Designing a nanobody against a Prevotella repeat protein

The target is a tetratricopeptide repeat-containing protein from Prevotella communis, possibly a single domain of it. Its site spans helices and loops, mixing hydrophobic and charged side chains.

Target sequence: MASIYYIDRIGKYQLACQCAEYAYNMEPDDDLNVYTYACSLYYVGRLDESLSLFLKISSKDINAIAYGEHGEGILYAKALINDSIYMMGVICQDKHQYNEAKEHFMKHLANRRRGQFSDFTKKQVMSHITSITKK

Starting nanobody, 117 residues: QVQLQESGGGLVEAGGSLRLSCLGSGLIGRLNTVGWFRQAPGKEREFVASILTRGGSTNYADSVKGRFTISRDNAKNTVYLQMSSLKPEDTAVYYCAGRDFFGDEVWGQGTQVTVSS

The predicted pose of the binder on its target:
């Protein structure tokens, strides 16, 4: 019942991580590959490796992401950077680094503009901040 | 996870054209595939068209080949379904759907297309 369901999800994430690692190794300059690999690392619990890759994306020149070989424009680049910042917040929070986590979530919110794409809602981000602040 | 929102449905005469839009709340490029499905009343949902977000390869159901075109506008984070030579048989609720890297599906709420004879 529940254990079978969890086993299926764990195997799914391990397989996705292996596939993402392969794609990343073949095309490490494709920022979407970096982002996808970073996400898969988070879900399999490899937090420091995941954090390193999200930092790499968030520190990159936005024009290199937007207009480089694999770029899909400025909104694409802003989304990858800003959702990487959100994920850095999540990872820091999971590591009990609450000051750093709050800084990342606050930066994510400050970067949000009308029309900005994100996998995460403002409500989700505010929930993280509220949880951290009340500790 | 990306949320999908369809628009552009409506009433159109047979032989007419309509363009459906599918907008992502997050990057559609993070989905491996994005596609259109439709469901007429009392029928099972059926595949219409799909596009791979990497490389842009497209696939179509036989019933719509030559009449429908799926495309993606990366700058607008939108997938389109251009429908031409519409028939009453095309009347359905049209859903935008995608599959993420983990194999999980995401579905829009649907938009009604009605083709009058």
């Amino acid at each position: 019942m529940a254990s079978i369901y969890y086993i299926d999800r764990i195997g799914k994430y391990q397989l996705a991580c292996q596939c993402a690692e392969y794609a990343y190794n073949m095309e490490p300059d494709d920022d979407l590959n970096v982002y996808t690999y970073a996400c898969s690392l988070y879900y399999v619990g490899r937090l420091d490796e995941s954090l390193s890759l999200f930092l790499k994306i968030s520190s990159k020149d936005i024009n290199a992401i937007a207009y480089g070989e694999h770029g899909e424009g400025i909104l694409y680049a802003k989304a990858l950077i800003n959702d990487s910042i959100y994920m850095m917040g999540v990872i820091c929070q999971d590591k009990h680094q609450y000051n750093e986590a709050k800084e990342h979530f606050m930066k994510h919110l400050a970067n949000r503009r009308r029309g900005q794409f994100s996998d995460f809602t403002k409500k989700q981000v505010m929930s993280h901040i509220t949880s951290i602040t009340k500790k | 996870q990306v949320q999908l929102q369809e628009s552009g449905g409506g009433l159109v005469e047979a032989g007419g054209s309509l363009r459906l839009s599918c907008l992502g709340s997050g990057l559609i490029g993070r989905l491996n595939t994005v596609g259109w499905f439709r469901q007429a009343p009392g029928k099972e949902r059926e595949f219409v068209a799909s596009i791979l977000t990497r490389g842009g390869s497209t696939n179509y159901a036989d019933s719509v080949k030559g009449r429908f075109t799926i495309s993606r506008d990366n700058a607008k984070n939108t997938v389109y379904l251009q429908m031409s030579s519409l028939k009453p048989e095309d009347t359905a609720v049209y859903y935008c759907a995608g599959r993420d890297f983990f194999g999980d599906e995401v579905w829009g709420q649907g938009t009604q297309v009605t083709v009058s004879s």

All structures and outcomes here are computed predictions, with nothing measured. Numbering is sequential along each chain and follows no antibody scheme. Each design alters the best binder so far, called the parent. Initially, the binder meets the target through its three variable loops, CDR1 to CDR3, and parts of its framework.

Design 1 is L27N+R30L+F101V+D104G. In CDR1, Leu27 touches target Tyr76, Ala79, Leu80 and Phe117, while Arg30 meets target Leu32, Tyr35 and Asp119. In CDR3, Phe101 touches target Ala16, Cys19, Ala20 and Thr36, and Asp104 pairs with target Lys12. What is the predicted consequence for binding?

Result: Decline. The variant has no reliable placement on the target, and the parent stays. Lost packing and charge pairing may both matter, but no single substitution can be blamed.

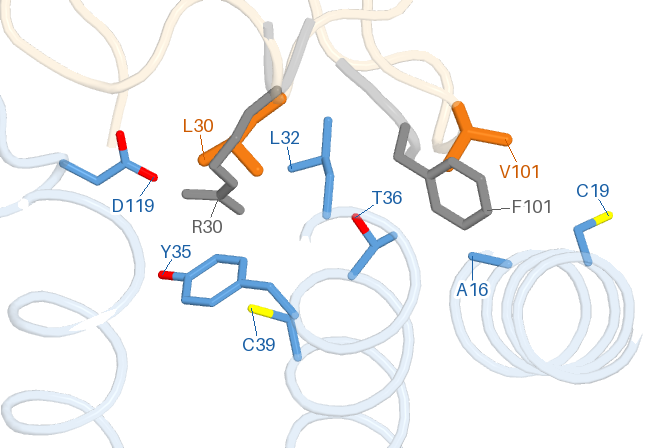
F101V and R30L laid onto the parent's pose, with old side chains gray, new ones orange and target residues, including Ala16, Tyr35 and Asp119, blue. The close-ups each come from a single predicted structure, whose polar contacts are dashed; the text counts only contacts that most of the models share.

Design 2 is R30Y. Binder Arg30 lies against target Leu32 and Tyr35 and forms a salt bridge with target Asp119. Should R30Y be considered a gain-of-binding variant?

Result: No, predicted binding is about the same, so the parent is kept. Tyrosine retains those neighbours, reaches target Leu80 and hydrogen-bonds to target Asp83. The backbone of binder Gln1 and Val2 also gains hydrogen bonds to target Asp119. These additions may just offset the lost salt bridge.

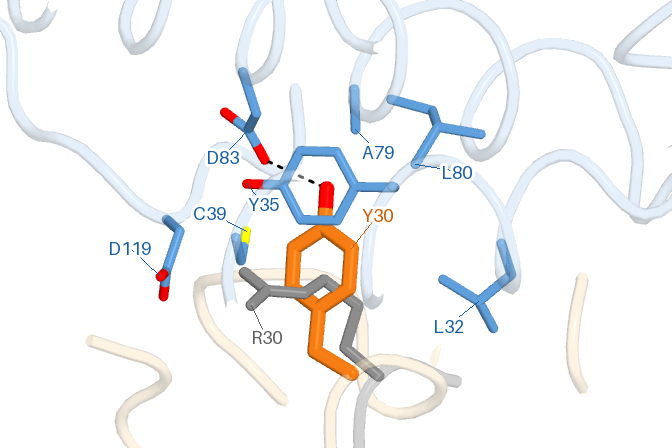
R30Y with target Leu32, Tyr35, Leu80, Asp83 and Asp119.

Design 3 is F101Q, replacing the ring that rests on target Ala16, Cys19, Ala20 and Thr36. At your best estimate, does it strengthen, weaken or preserve binding?

Result: It strengthens binding, by this prediction, and is carried forward. Binder Gln101 hydrogen-bonds to the backbone of target Thr36. This largely nonpolar patch apparently offers a polar partner that an amide can use and a phenyl ring cannot.

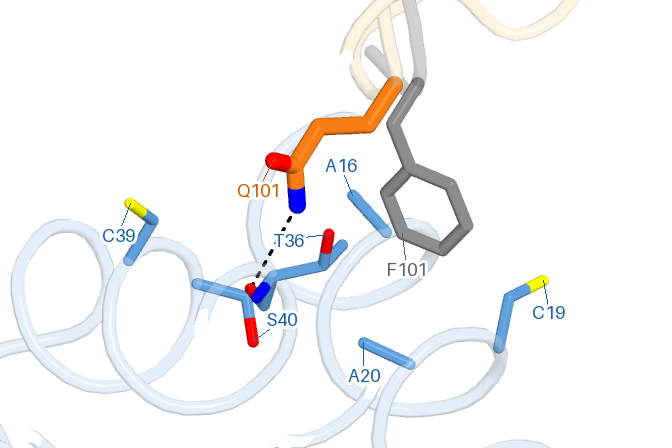
F101Q with target Ala16, Cys19, Ala20 and Thr36.

Design 4 is R99L, at a CDR3 position with no persistent target contact. Is this variant worse at binding than the parent?

Result: No, it is predicted to be better and becomes the parent. Leucine makes no lasting contact either, although binder Arg30 gains a hydrogen bond to target Thr36. The benefit may be indirect, perhaps through loop shape.

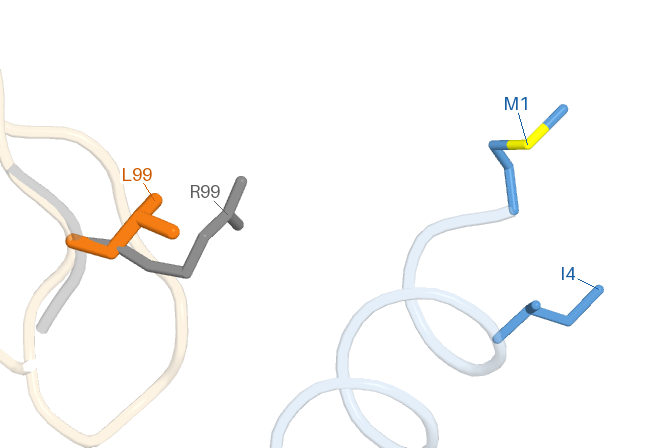
R99L with target Met1 and Ile4.

Design 5 is D104Q, placing a neutral amide where binder Asp104 forms a salt bridge with target Lys12. What verdict describes the expected effect on binding?

Result: Decline. The predicted drop is large, and no dependable complex emerges. Because the substitution stands alone, it suggests that negative charge here matters, though glutamine is also longer.

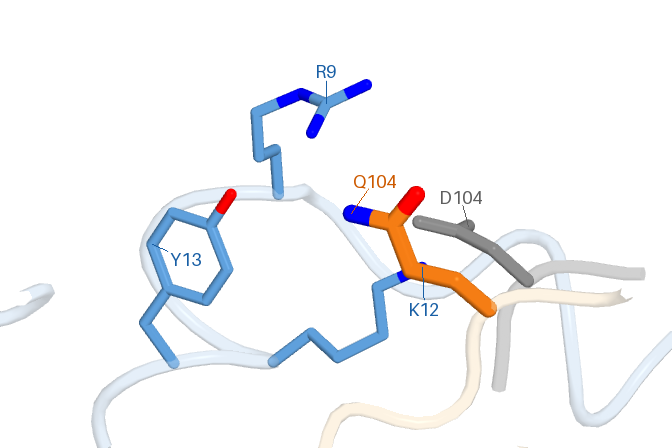
D104Q with target Arg9, Lys12 and Tyr13.

Design 6 is F102M. In the parent's CDR3, Phe102 nestles against target Tyr13, Ala16 and Tyr43. Does F102M count as a gain in binding?

Result: No, predicted binding falls sharply, and the binder's position becomes uncertain. Methionine is hydrophobic, but its flexible chain probably cannot replace a flat ring among the target's tyrosines.

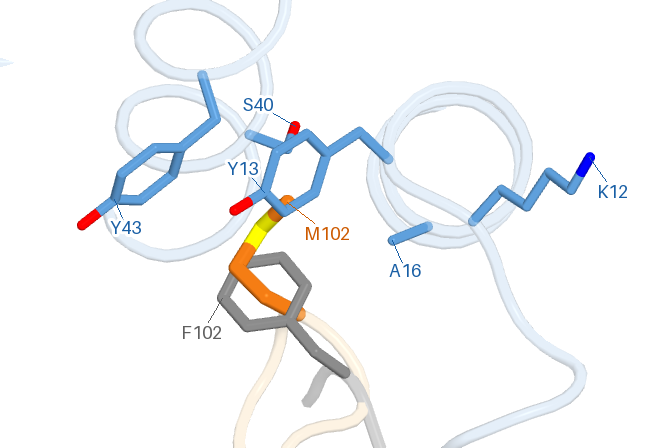
F102M with target Tyr13, Ala16 and Tyr43.

Design 7 is G26I. Gly26, in CDR1, only grazes target Phe117, Ser118 and Asp119. Would you expect stronger, weaker or unchanged binding?

Result: Much weaker, by this estimate, with no trustworthy bound arrangement. A branched side chain may crowd the target loop or disfavor a backbone shape that glycine allows.

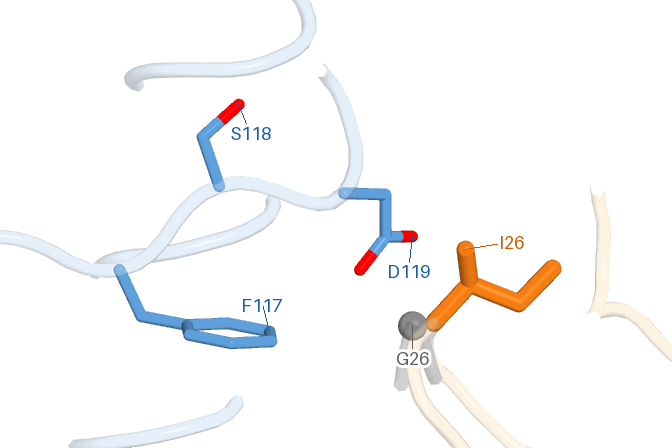
G26I with target Phe117, Ser118 and Asp119.

Design 8 is R30F. On the target, the parent's arginine touches Leu32 and Tyr35, hydrogen-bonds to Thr36 and pairs with Asp119. Does this variant bind worse than the parent?

Result: Yes, far worse in the prediction. Phenylalanine contacts target Leu32, Tyr35, Leu80 and Asp119, but the hydrogen bond and salt bridge disappear. Packing alone seems insufficient beside these acidic residues.

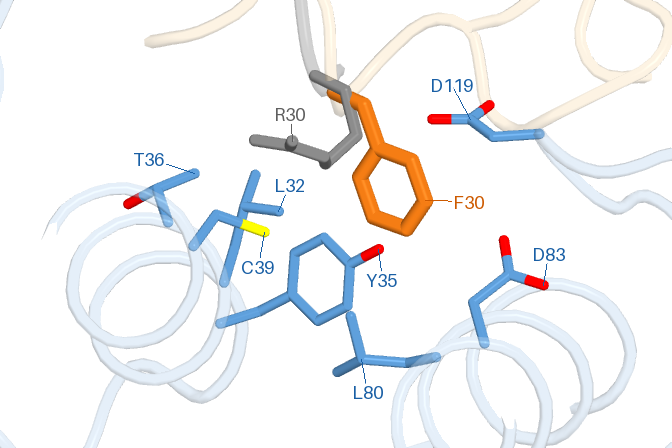
R30F with target Leu32, Tyr35, Leu80, Asp83 and Asp119.

Design 9 is F102V, exchanging the binder ring beside target Tyr13, Ala16 and Tyr43 for a small branched group. What happens to predicted binding?

Result: Decline. The loss is large and the complex is poorly defined. Valine is probably too short to fill the space the ring occupies.

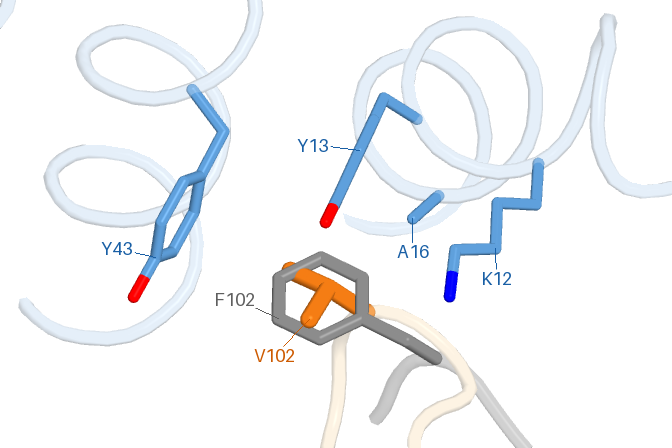
F102V with target Tyr13, Ala16 and Tyr43.

Design 10 is L27F+G29S+F102L+D104I. Binder Leu27 sits in the patch around target Tyr76, and CDR1 Gly29 brushes target Leu32. Binder Phe102 meets target Tyr13, Ala16 and Tyr43, while binder Asp104 pairs with target Lys12. Is this a gain-of-binding variant?

Result: No, it is predicted to lose heavily, and it cannot be placed with confidence. Removing the CDR3 ring and charge echoes earlier losses, but the individual effects cannot be separated.

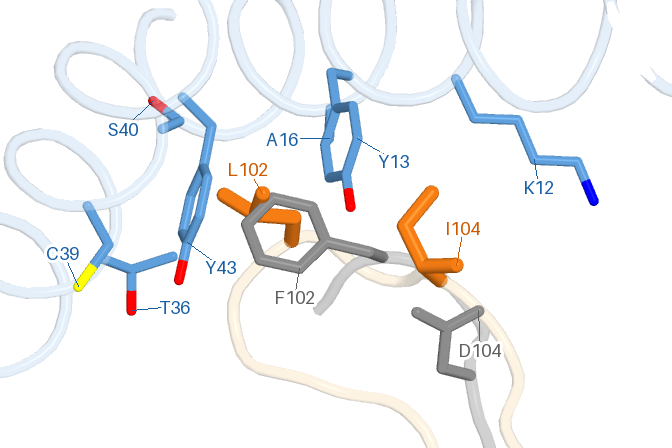
F102L and D104I with target Lys12, Tyr13, Ala16 and Tyr43.

Design 11 is R30Y, now on the parent carrying F101Q+R99L. Binder Arg30 here contacts target Leu32, Tyr35, Thr36 and Asp119. What is your estimate: is binding strengthened, weakened or preserved?

Result: Strengthened, as modelled, and this becomes the parent. Tyrosine again adds target Leu80 and a hydrogen bond to target Asp83. Since phenylalanine fares badly on the same parent, the hydroxyl probably makes the difference.

Elsewhere, binder Val2 gains a backbone hydrogen bond to target Asp119, and binder Phe102 regains its starting contact with target Ser40. Binder Arg54 loses its salt bridge to target Asp30, and binder Gln101 its packing against target Thr36. The contrast with design 2 suggests that a substitution's value depends on its background.

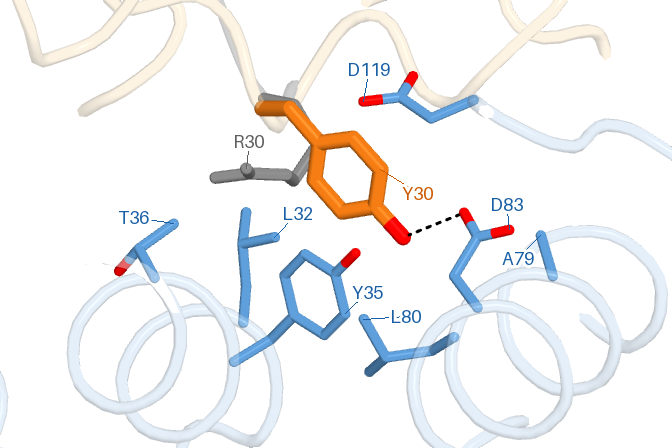
R30Y with target Tyr35, Thr36, Leu80, Asp83 and Asp119.

Design 12 is L27F, enlarging the binder residue that touches target Tyr76, Ala79, Leu80 and Phe117. Is it a poorer binder than the parent?

Result: Yes, predicted binding is worse. The ring keeps only target Tyr76 and Ala79 from that patch, and binder Ser25 loses its backbone hydrogen bond with target Ser118. A new backbone hydrogen bond to target Asp119 and the restored salt bridge from binder Arg54 apparently cannot make up for a poorer fit.

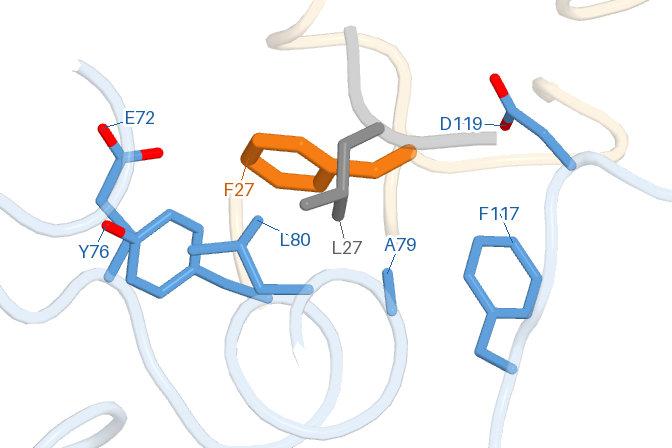
L27F with target Tyr76, Ala79, Leu80 and Phe117.

Design 13 is G26R, adding a long, positive side chain where the binder skims target Phe117, Ser118 and Asp119. Which verdict sums up the predicted binding change?

Result: Decline. It is a steep one. Arginine lies against target Asp119, but binder Val2 loses its hydrogen bond there, and binder Leu27 and Phe102 lose target Leu80 and Ser40, respectively. As with isoleucine, added bulk here may unsettle the interface.

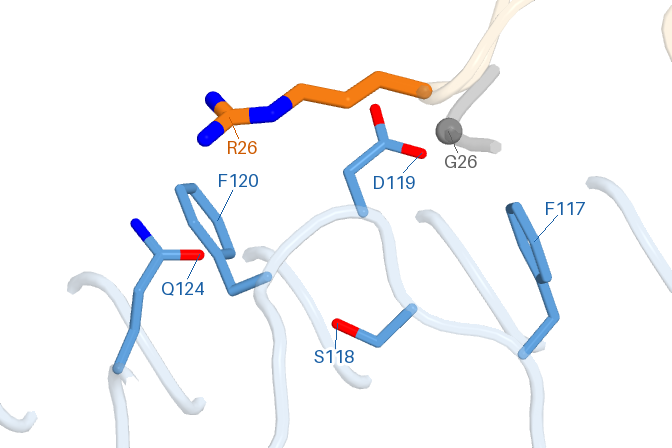
G26R with target Phe117, Ser118 and Asp119.

Design 14 is Y30S+L52V+S57A+D104N. Binder Tyr30 packs around target Tyr35 and bonds to target Asp83, and binder Asp104 pairs with target Lys12. Leu52 and Ser57, in CDR2, make no sustained contact. Should this be classed as a gain in binding?

Result: No, a large loss is predicted, with no convincing bound structure. Losing the ring and the charge is a plausible cause, although neither is isolated here.

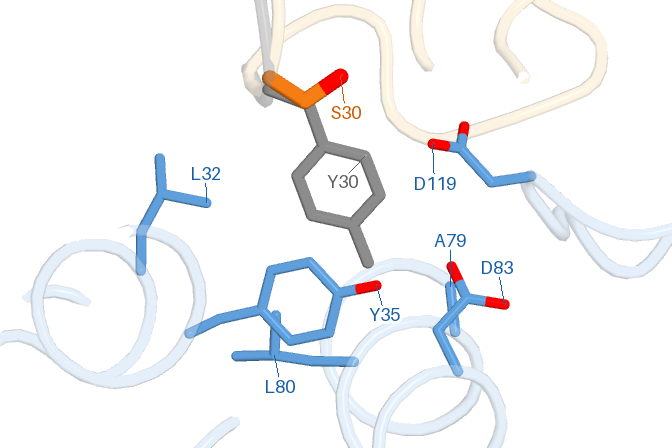
Y30S laid onto the parent's pose, with target Leu32, Tyr35, Leu80 and Asp83.

Design 15 is G29Y+Y30L+R54T+F102Y. Binder Gly29 brushes target Leu32, binder Tyr30 bonds to target Asp83, and CDR2 Arg54 hydrogen-bonds to target Asn33. Binder Phe102 touches target Tyr13, Ala16, Ser40 and Tyr43. Do you estimate that binding strengthens, weakens or holds?

Result: It weakens greatly, by this estimate, and the parent stays. The binding geometry is unresolved, so contacts cannot show which substitution is responsible.

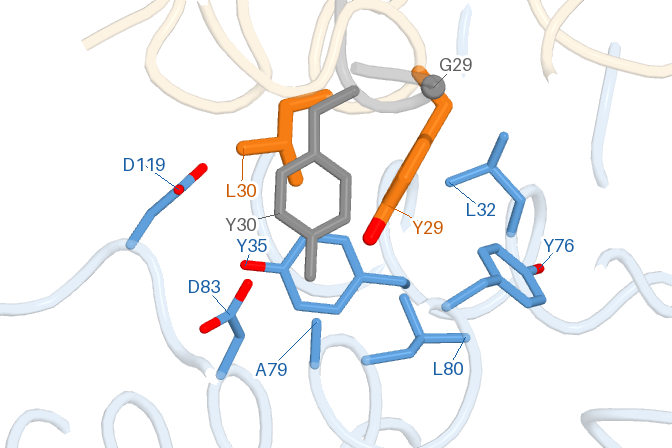
Y30L and G29Y with target Leu32, Tyr35, Tyr76 and Asp83.

Design 16 is G29L+S57N+D100N+D104E. Binder Gly29 lightly touches target Leu32, and binder Asp104 pairs with target Lys12. Ser57 in CDR2 and Asp100 in CDR3 have no regular target partner. Is this variant worse at binding than the parent?

Result: No, it is predicted to be better, and all four substitutions are kept. Binder Leu29 packs against target Leu32, Glu72 and Tyr76, while binder Glu104 keeps the negative charge but only grazes target Lys12 and Tyr13. Binder Arg54 trades target Asn33 for a salt bridge with target Asp30. Binder Leu27 loses target Leu80, and framework Arg72 its salt bridge with target Glu72. The new leucine packing may drive the gain, but no design tests it alone.

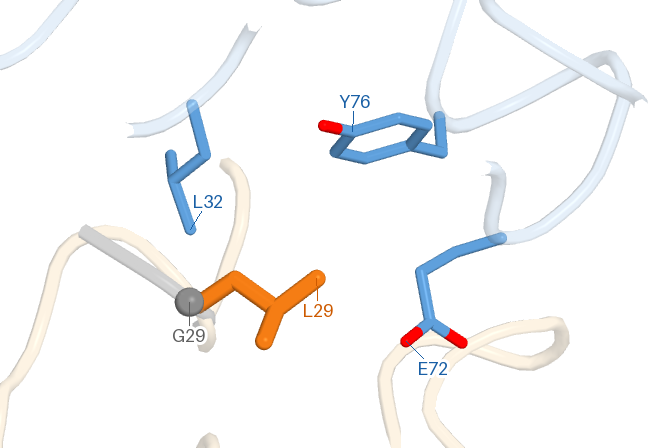
G29L with target Leu32, Glu72 and Tyr76.

Design 17 is L29I, moving the branch of the binder side chain that meets target Leu32, Glu72 and Tyr76. What is the predicted effect on binding?

Result: None. The two are about level, so leucine stays. Isoleucine reaches the same residues, suggesting that this patch accepts either shape.

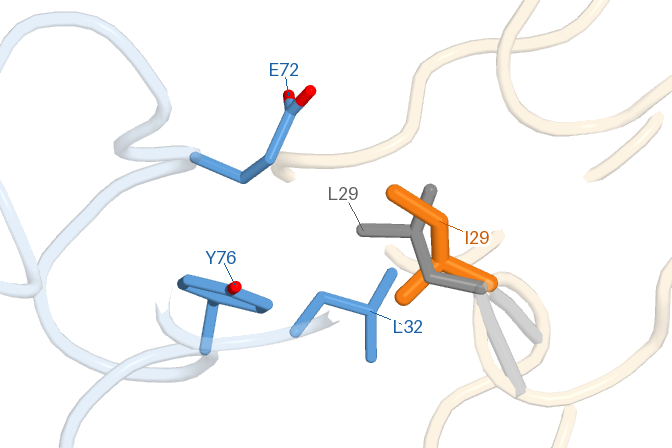
L29I with target Leu32, Glu72 and Tyr76.

The best overall is design 16, carrying G29L+R30Y+S57N+R99L+D100N+F101Q+D104E. It is predicted to bind far better than the start, with a confidently modelled interface.

Final sequence: QVQLQESGGGLVEAGGSLRLSCLGSGLILYLNTVGWFRQAPGKEREFVASILTRGGNTNYADSVKGRFTISRDNAKNTVYLQMSSLKPEDTAVYYCAGLNQFGEEVWGQGTQVTVSS

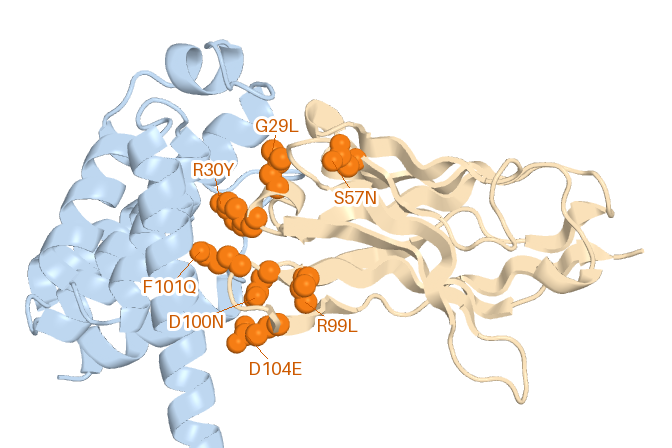
The final complex, with the target pale blue, the binder pale orange and side chains that differ from the start as orange spheres.

In CDR1, the predictions favor glycine at 26, leucine at 27 against target Tyr76, Ala79 and Phe117, and leucine or isoleucine at 29. Binder position 30 does best with packing plus a polar group, ultimately a tyrosine bonded to target Asp83. Nearby, framework Gln1, Val2 and Ser25 hold target Ser118 and Asp119 through backbone hydrogen bonds.

In CDR3, they favor leucine over arginine at 99, glutamine at 101 for the backbone of target Thr36, phenylalanine at 102 against target Tyr13 and Tyr43, and probably an acidic residue at 104 near target Lys12. They argue against bulk at binder position 26, phenylalanine at 27 or 30, nonaromatic replacements at 102 and a neutral side chain at 104.